# Interface edits in a minibinder against an Enterococcaceae thioredoxin domain-containing protein

Target, a thioredoxin domain-containing protein from Enterococcaceae: MRGNVMFEKVYDINQLNEKVSQEGLTMVYFGQPNCSVCHGLKPQVEKKLAEFSEDVTFLEVNTFDIPEVSGEYQVMTVPVILLFLDGREYLRKARFVPIEELYKDVKKIVDGVNSMS

Starting minibinder: PSPVFRRLARIVRRINRQLARGNLDEARELLEEAVRLINGEATREEADYFFDISDLIDAYIAANQ

All structures and binding changes were computed predictions, not laboratory measurements.

## 1. D55->W

Binder D55, in helix 3, formed a salt bridge with target R95. The predicted effect of D55->W was weaker binding, and the starting design remained the incumbent. The candidate could not be placed reliably on the target, plausibly because a bulky, neutral indole could not replace the charge pair.

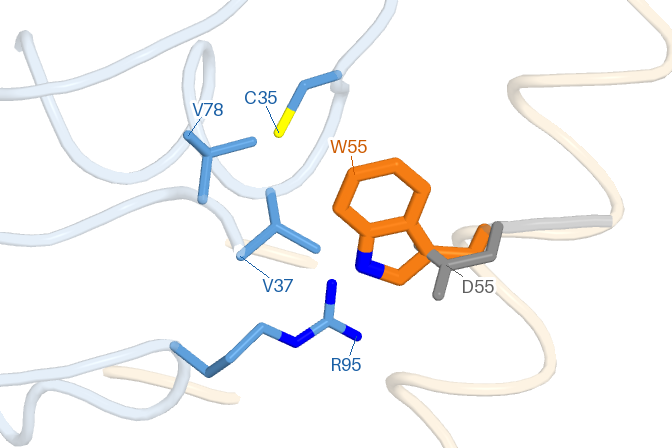
D55->W on the incumbent's pose near target V37 and R95, with the old side chain gray, the new one orange and target residues blue. In every panel, a dashed line is a polar contact in that particular model; only those that persist from model to model count as bonds in the text.

## 2. V35->Q

Binder V35, in helix 2, rested against V37 and G40 of a target helix. V35->Q was flagged for a large drop in predicted affinity. No dependable binding mode emerged; a longer, polar side chain probably suited this close, nonpolar contact poorly.

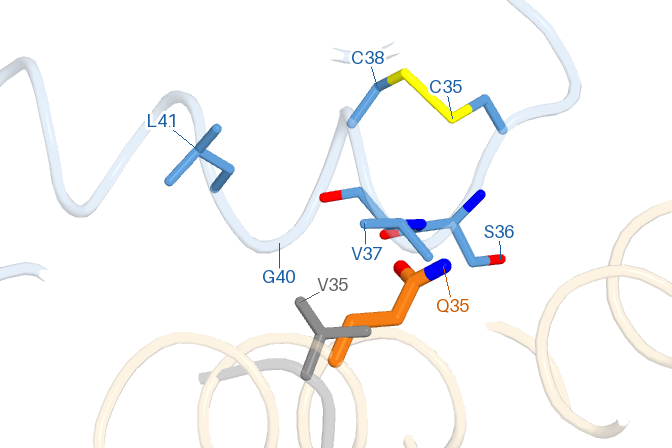
V35->Q on the incumbent's pose, near target V37, G40 and L41.

## 3. V35->G

This edit removed the same binder side chain from target V37 and G40. The prediction for V35->G was essentially no change in affinity, and valine stayed. Glycine only grazed target Q44, suggesting that valine's packing mattered less than avoiding an ill-fitting group.

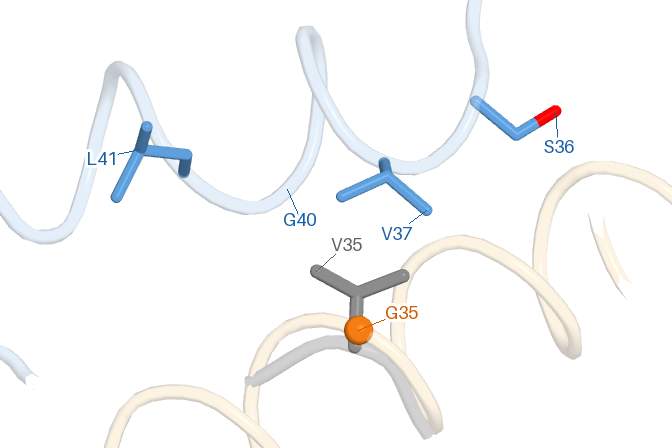
V35->G beside target V37 and G40.

## 4. A47->F/D58->S

In binder helix 3, A47 touched target F96, while D58 hydrogen-bonded to the backbone and side chain of target S36. The A47->F/D58->S variant showed poorer predicted binding and was dropped. Its placement was uncertain. Crowding by phenylalanine or the shorter reach of serine could each have been responsible.

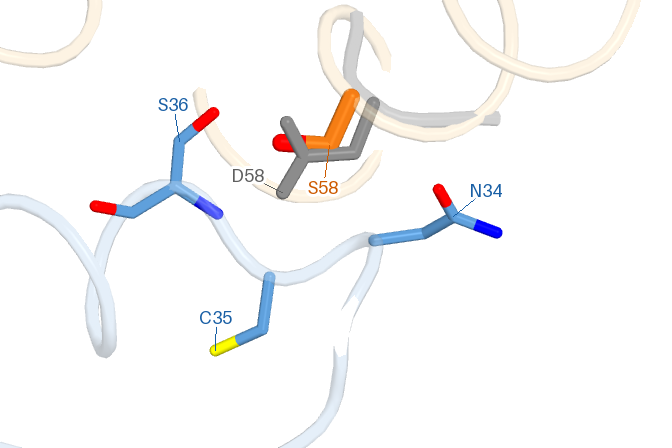
D58->S on the incumbent's pose, near target N34, C35 and S36.

## 5. E32->Q/A62->E

Binder E32, in helix 2, lay against target H39; binder A62, in helix 3, had no consistent partner. The sequence containing E32->Q/A62->E was predicted to bind more tightly and became the incumbent. Q32 contacted target H39 and G40, and E62 brushed target loop residue N34. Either small addition might have helped, but their effects were not separated.

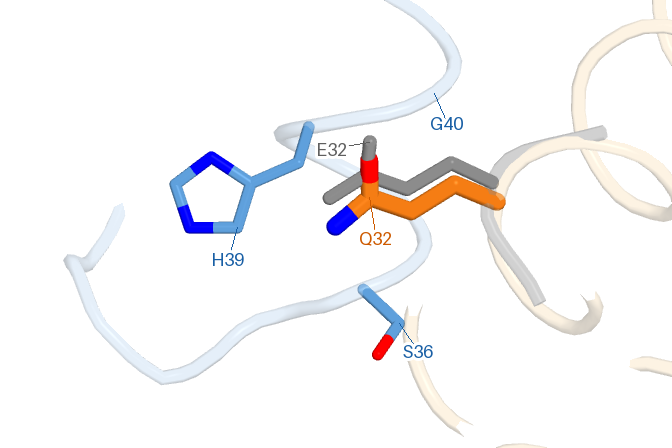
E32->Q beside target S36, H39 and G40.

## 6. L31->P/R36->L

In binder helix 2, L31 contacted target S36, while R36 lay against target G40 and Q44, with a backbone hydrogen bond to the latter. The expected effect of L31->P/R36->L was much weaker binding, and neither edit was kept. The modelled complex was unreliable. Proline, which lacks a backbone NH, may have distorted the helix, although leucine could also have contributed.

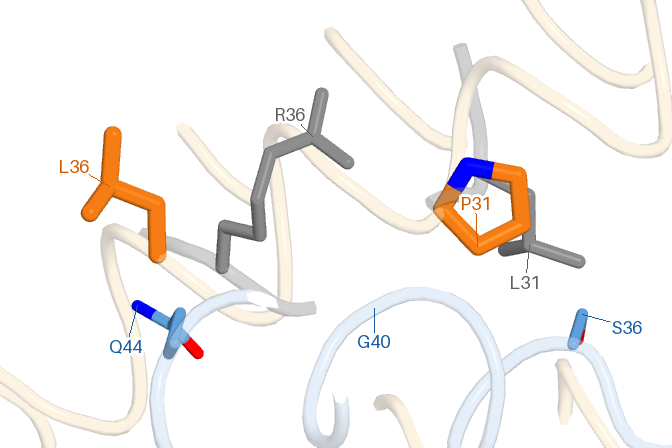
L31->P/R36->L beside target S36, G40 and Q44.

## 7. A47->G/D52->L

Binder A47 touched target F96, whereas D52, also in binder helix 3, made no lasting contact. Predicted affinity fell sharply with A47->G/D52->L, and the incumbent stood. No clear docking geometry remained. Glycine may have cost both a methyl contact and helix stability, but the loss of charge at position 52 could not be excluded as a cause.

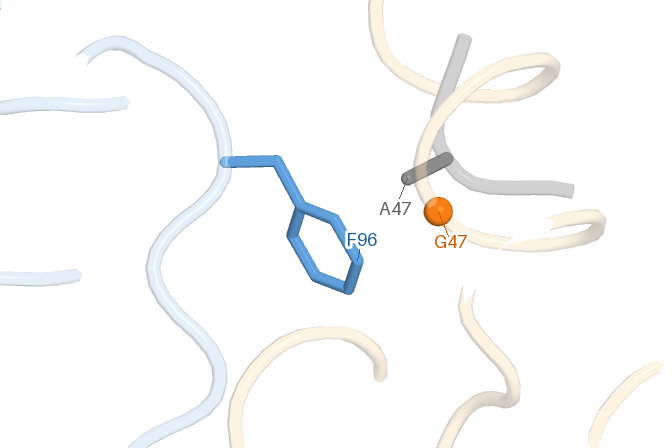
A47->G beside target F96.

## 8. S54->T

Binder S54, in helix 3, only skimmed target V37 and R95. S54->T was flagged for a large predicted affinity loss and discarded. Its contacts could not be assigned, and serine's light contacts did not explain so large an effect. Beta-branching may have suited the helix or the available space poorly.

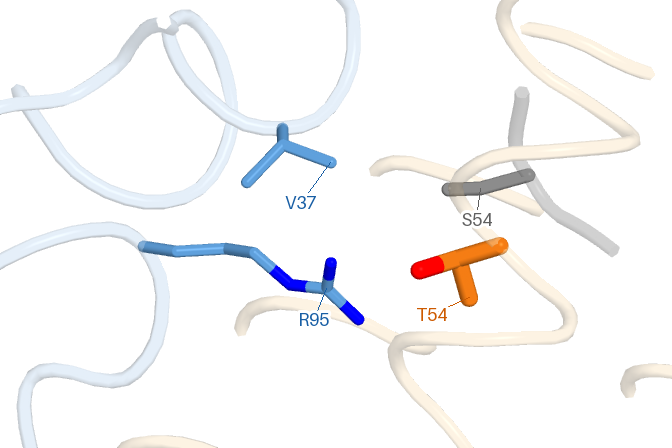
S54->T beside target V37 and R95.

## 9. I38->M/F51->H

Binder I38 (helix 2) and F51 (helix 3) both met target F96. F51 also contacted target V37 and R95, with a backbone hydrogen bond to R95. The I38->M/F51->H variant showed far poorer computed binding and was rejected. It lacked a trustworthy pose. Flexible methionine, the more polar histidine, or both probably disrupted the hydrophobic cluster around this target loop.

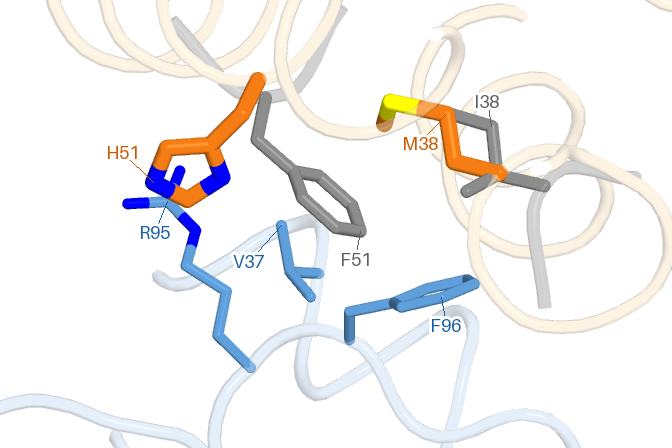
I38->M/F51->H on the incumbent's pose, near target V37, R95 and F96.

## 10. A47->V

Binder A47 presented just a methyl group to target F96. The sequence containing A47->V was predicted to bind far more loosely, so alanine stayed. No reliable complex was obtained. Branching near the backbone may have disturbed the fit or the helix; size alone seemed insufficient, since the earlier phenylalanine-containing candidate had lost less.

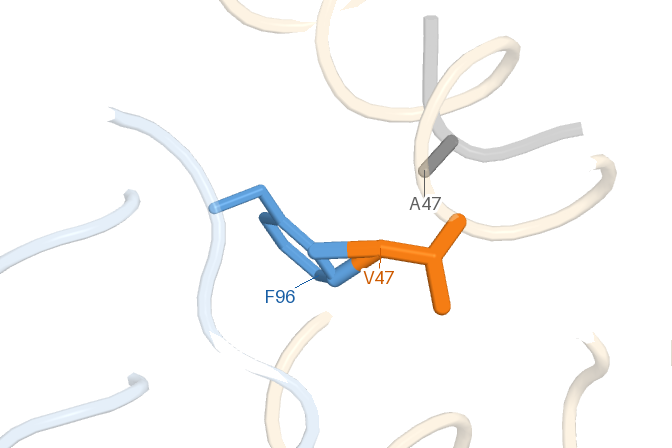
A47->V beside target F96.

## 11. I38->L

Binder I38, which leaned on target F96, was exchanged for its isomer. The modelled effect of I38->L was much weaker binding, and isoleucine was retained. The binder's placement became uncertain. Because size and hydrophobicity were conserved, side-chain shape probably mattered here.

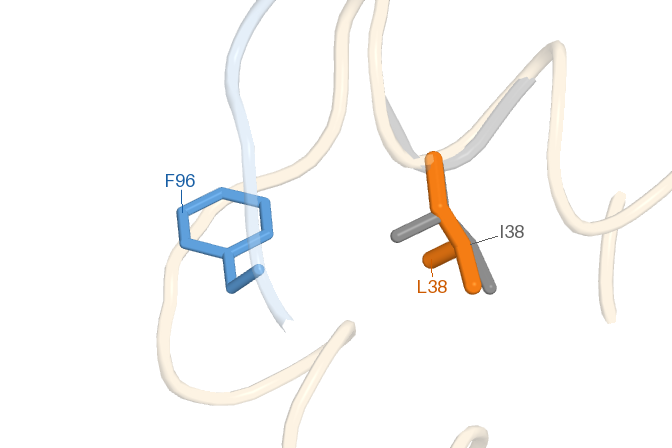
I38->L beside target F96.

## 12. D52->W/D58->M

Binder D52 had no regular partner, while binder D58 hydrogen-bonded to target S36. D52->W/D58->M drew a flag for sharply lower predicted affinity and was set aside. The new contacts were unresolved. Methionine presumably could not reproduce the carboxylate's hydrogen bonds, though tryptophan's share of the loss was unknown.

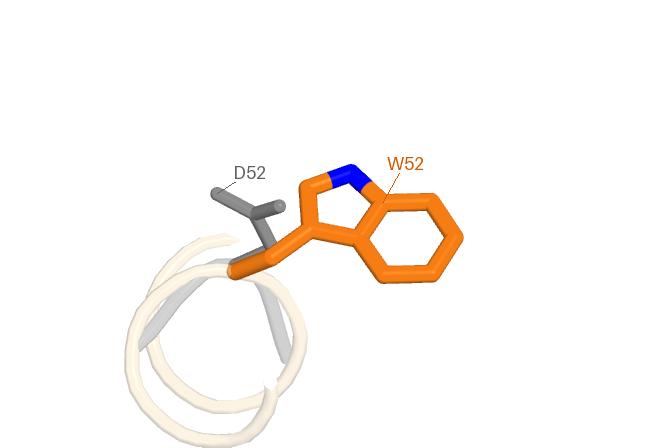
D52->W on the incumbent's pose, with no target residue close enough to draw.

## 13. R36->V

Binder R36 lay along target G40 and Q44 and made a backbone hydrogen bond to Q44. R36->V was flagged for a predicted affinity gain and entered the incumbent. Valine preserved these interactions, so the contacts did not explain the improvement. A compact, neutral side chain may have covered the same surface at a lower entropic cost.

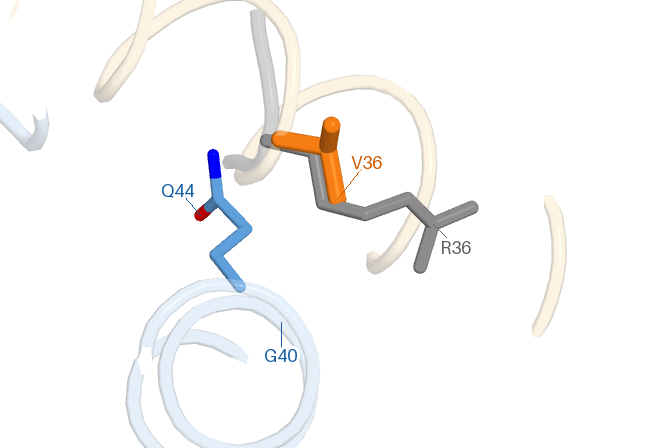
R36->V beside target G40 and Q44.

## 14. L24->Y/Q32->E

In binder helix 2, L24 made no persistent target contact, and Q32 touched target H39. The L24->Y/Q32->E variant showed much better predicted binding and became the incumbent. Y24 likewise found no steady partner, while the restored E32 met target H39 and G40. These contacts did not account for so large a gain, and neither edit could be credited alone. Glutamine at position 32 was evidently dispensable.

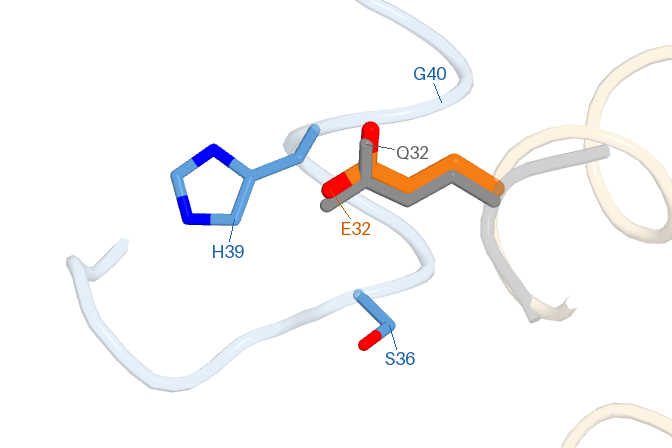
Q32->E beside target S36, H39 and G40.

## 15. N39->V/S54->Q

Binder N39, in helix 2, hydrogen-bonded to target Q44, touched target V97 and shared a backbone-to-backbone hydrogen bond with target I99. Binder S54 lightly contacted target S36 and V37. The sequence containing N39->V/S54->Q was predicted to bind far more loosely and was not kept. Its pose was indeterminate. Loss of the asparagine amide, added bulk at position 54, or both could have been the cause.

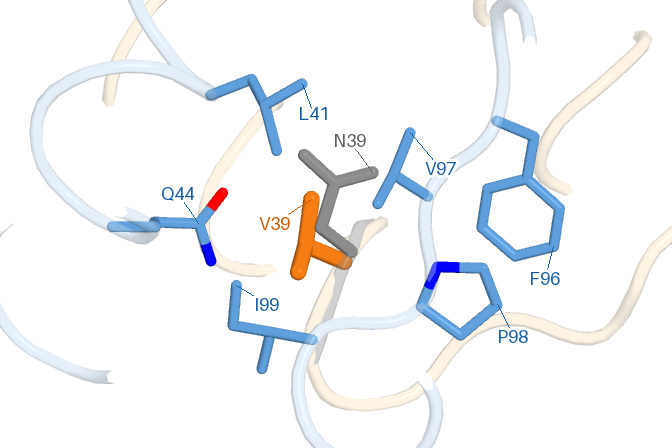
N39->V on the incumbent's pose, near target Q44, V97 and I99.

## 16. N39->M

Binder N39, which linked target Q44 with V97 and I99, was next edited alone. The predicted effect of N39->M was much weaker binding, so asparagine stayed. Methionine contacted target L41, Q44, F96 and V97 and kept the I99 backbone bond, but lost the hydrogen bond to Q44. Backbone hydrogen bonds from binder V36 to target Q44 and from binder F51 to target R95 also disappeared. Extra nonpolar contact apparently did not compensate for this polar network.

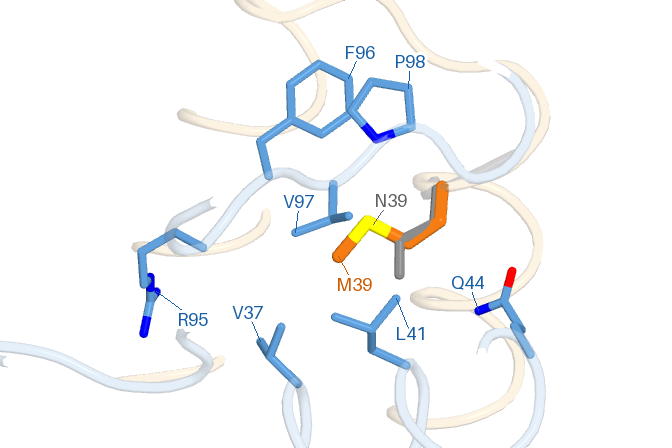
N39->M beside target L41, Q44, F96 and V97.

## 17. D55->E

Binder D55, the salt-bridge partner of target R95, was lengthened by a methylene. Computed affinity dropped steeply with D55->E, leaving the incumbent in place. E55 made no stable target contact, and binder D52 paired with R95 instead. Hydrogen bonds from binder V36 and N39 to target Q44, and from binder F51 to target R95, were lost. The position of the charge therefore seemed to matter as well as its sign.

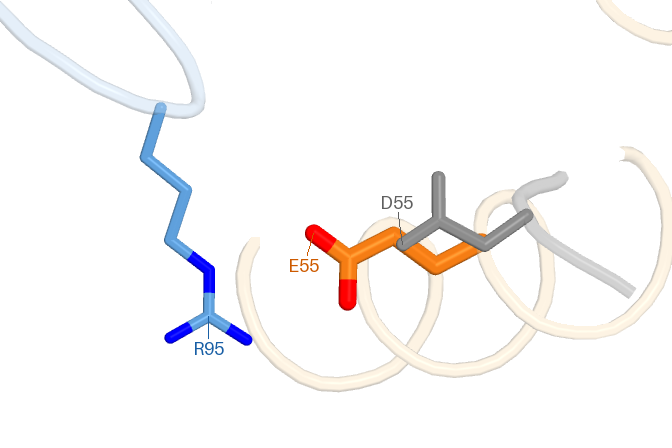
D55->E beside target R95.

## Final design and predicted preferences

The best design, candidate 14, carried L24->Y/R36->V/A62->E relative to the start and was predicted to bind far more strongly. In its confidently modelled interface, binder E62 hydrogen-bonded to target N34.

Final sequence: PSPVFRRLARIVRRINRQLARGNYDEARELLEEAVVLINGEATREEADYFFDISDLIDAYIEANQ

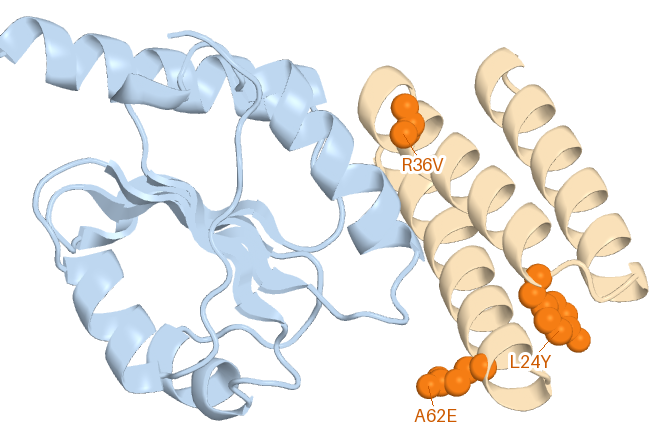
The final complex, with the target pale blue, the binder pale orange and side chains that differ from the start as orange spheres.

The predictions favored a closely shaped nonpolar surface around target F96, formed by binder I38, A47 and F51 and flanked by the unedited R44. They also favored short, accurately placed polar groups: binder N39 for target Q44, D55 for target R95 and D58 for target S36. The evidence for binder F51 and D58 came only from paired edits.

Along the target helix, the preferred binder had leucine at 31, glutamate at 32 and compact valines at 35 and 36, with glycine tolerated at 35. Binder Y24 and E62 accompanied predicted gains but were never isolated. The predictions argued against glutamine at 35, larger residues at 47 or 54, nonpolar replacements for the polar anchors, and probably proline within helix 2. Even the conservative edits I38->L, S54->T and D55->E carried large predicted losses, so chemical similarity was a poor guide to fit on this surface.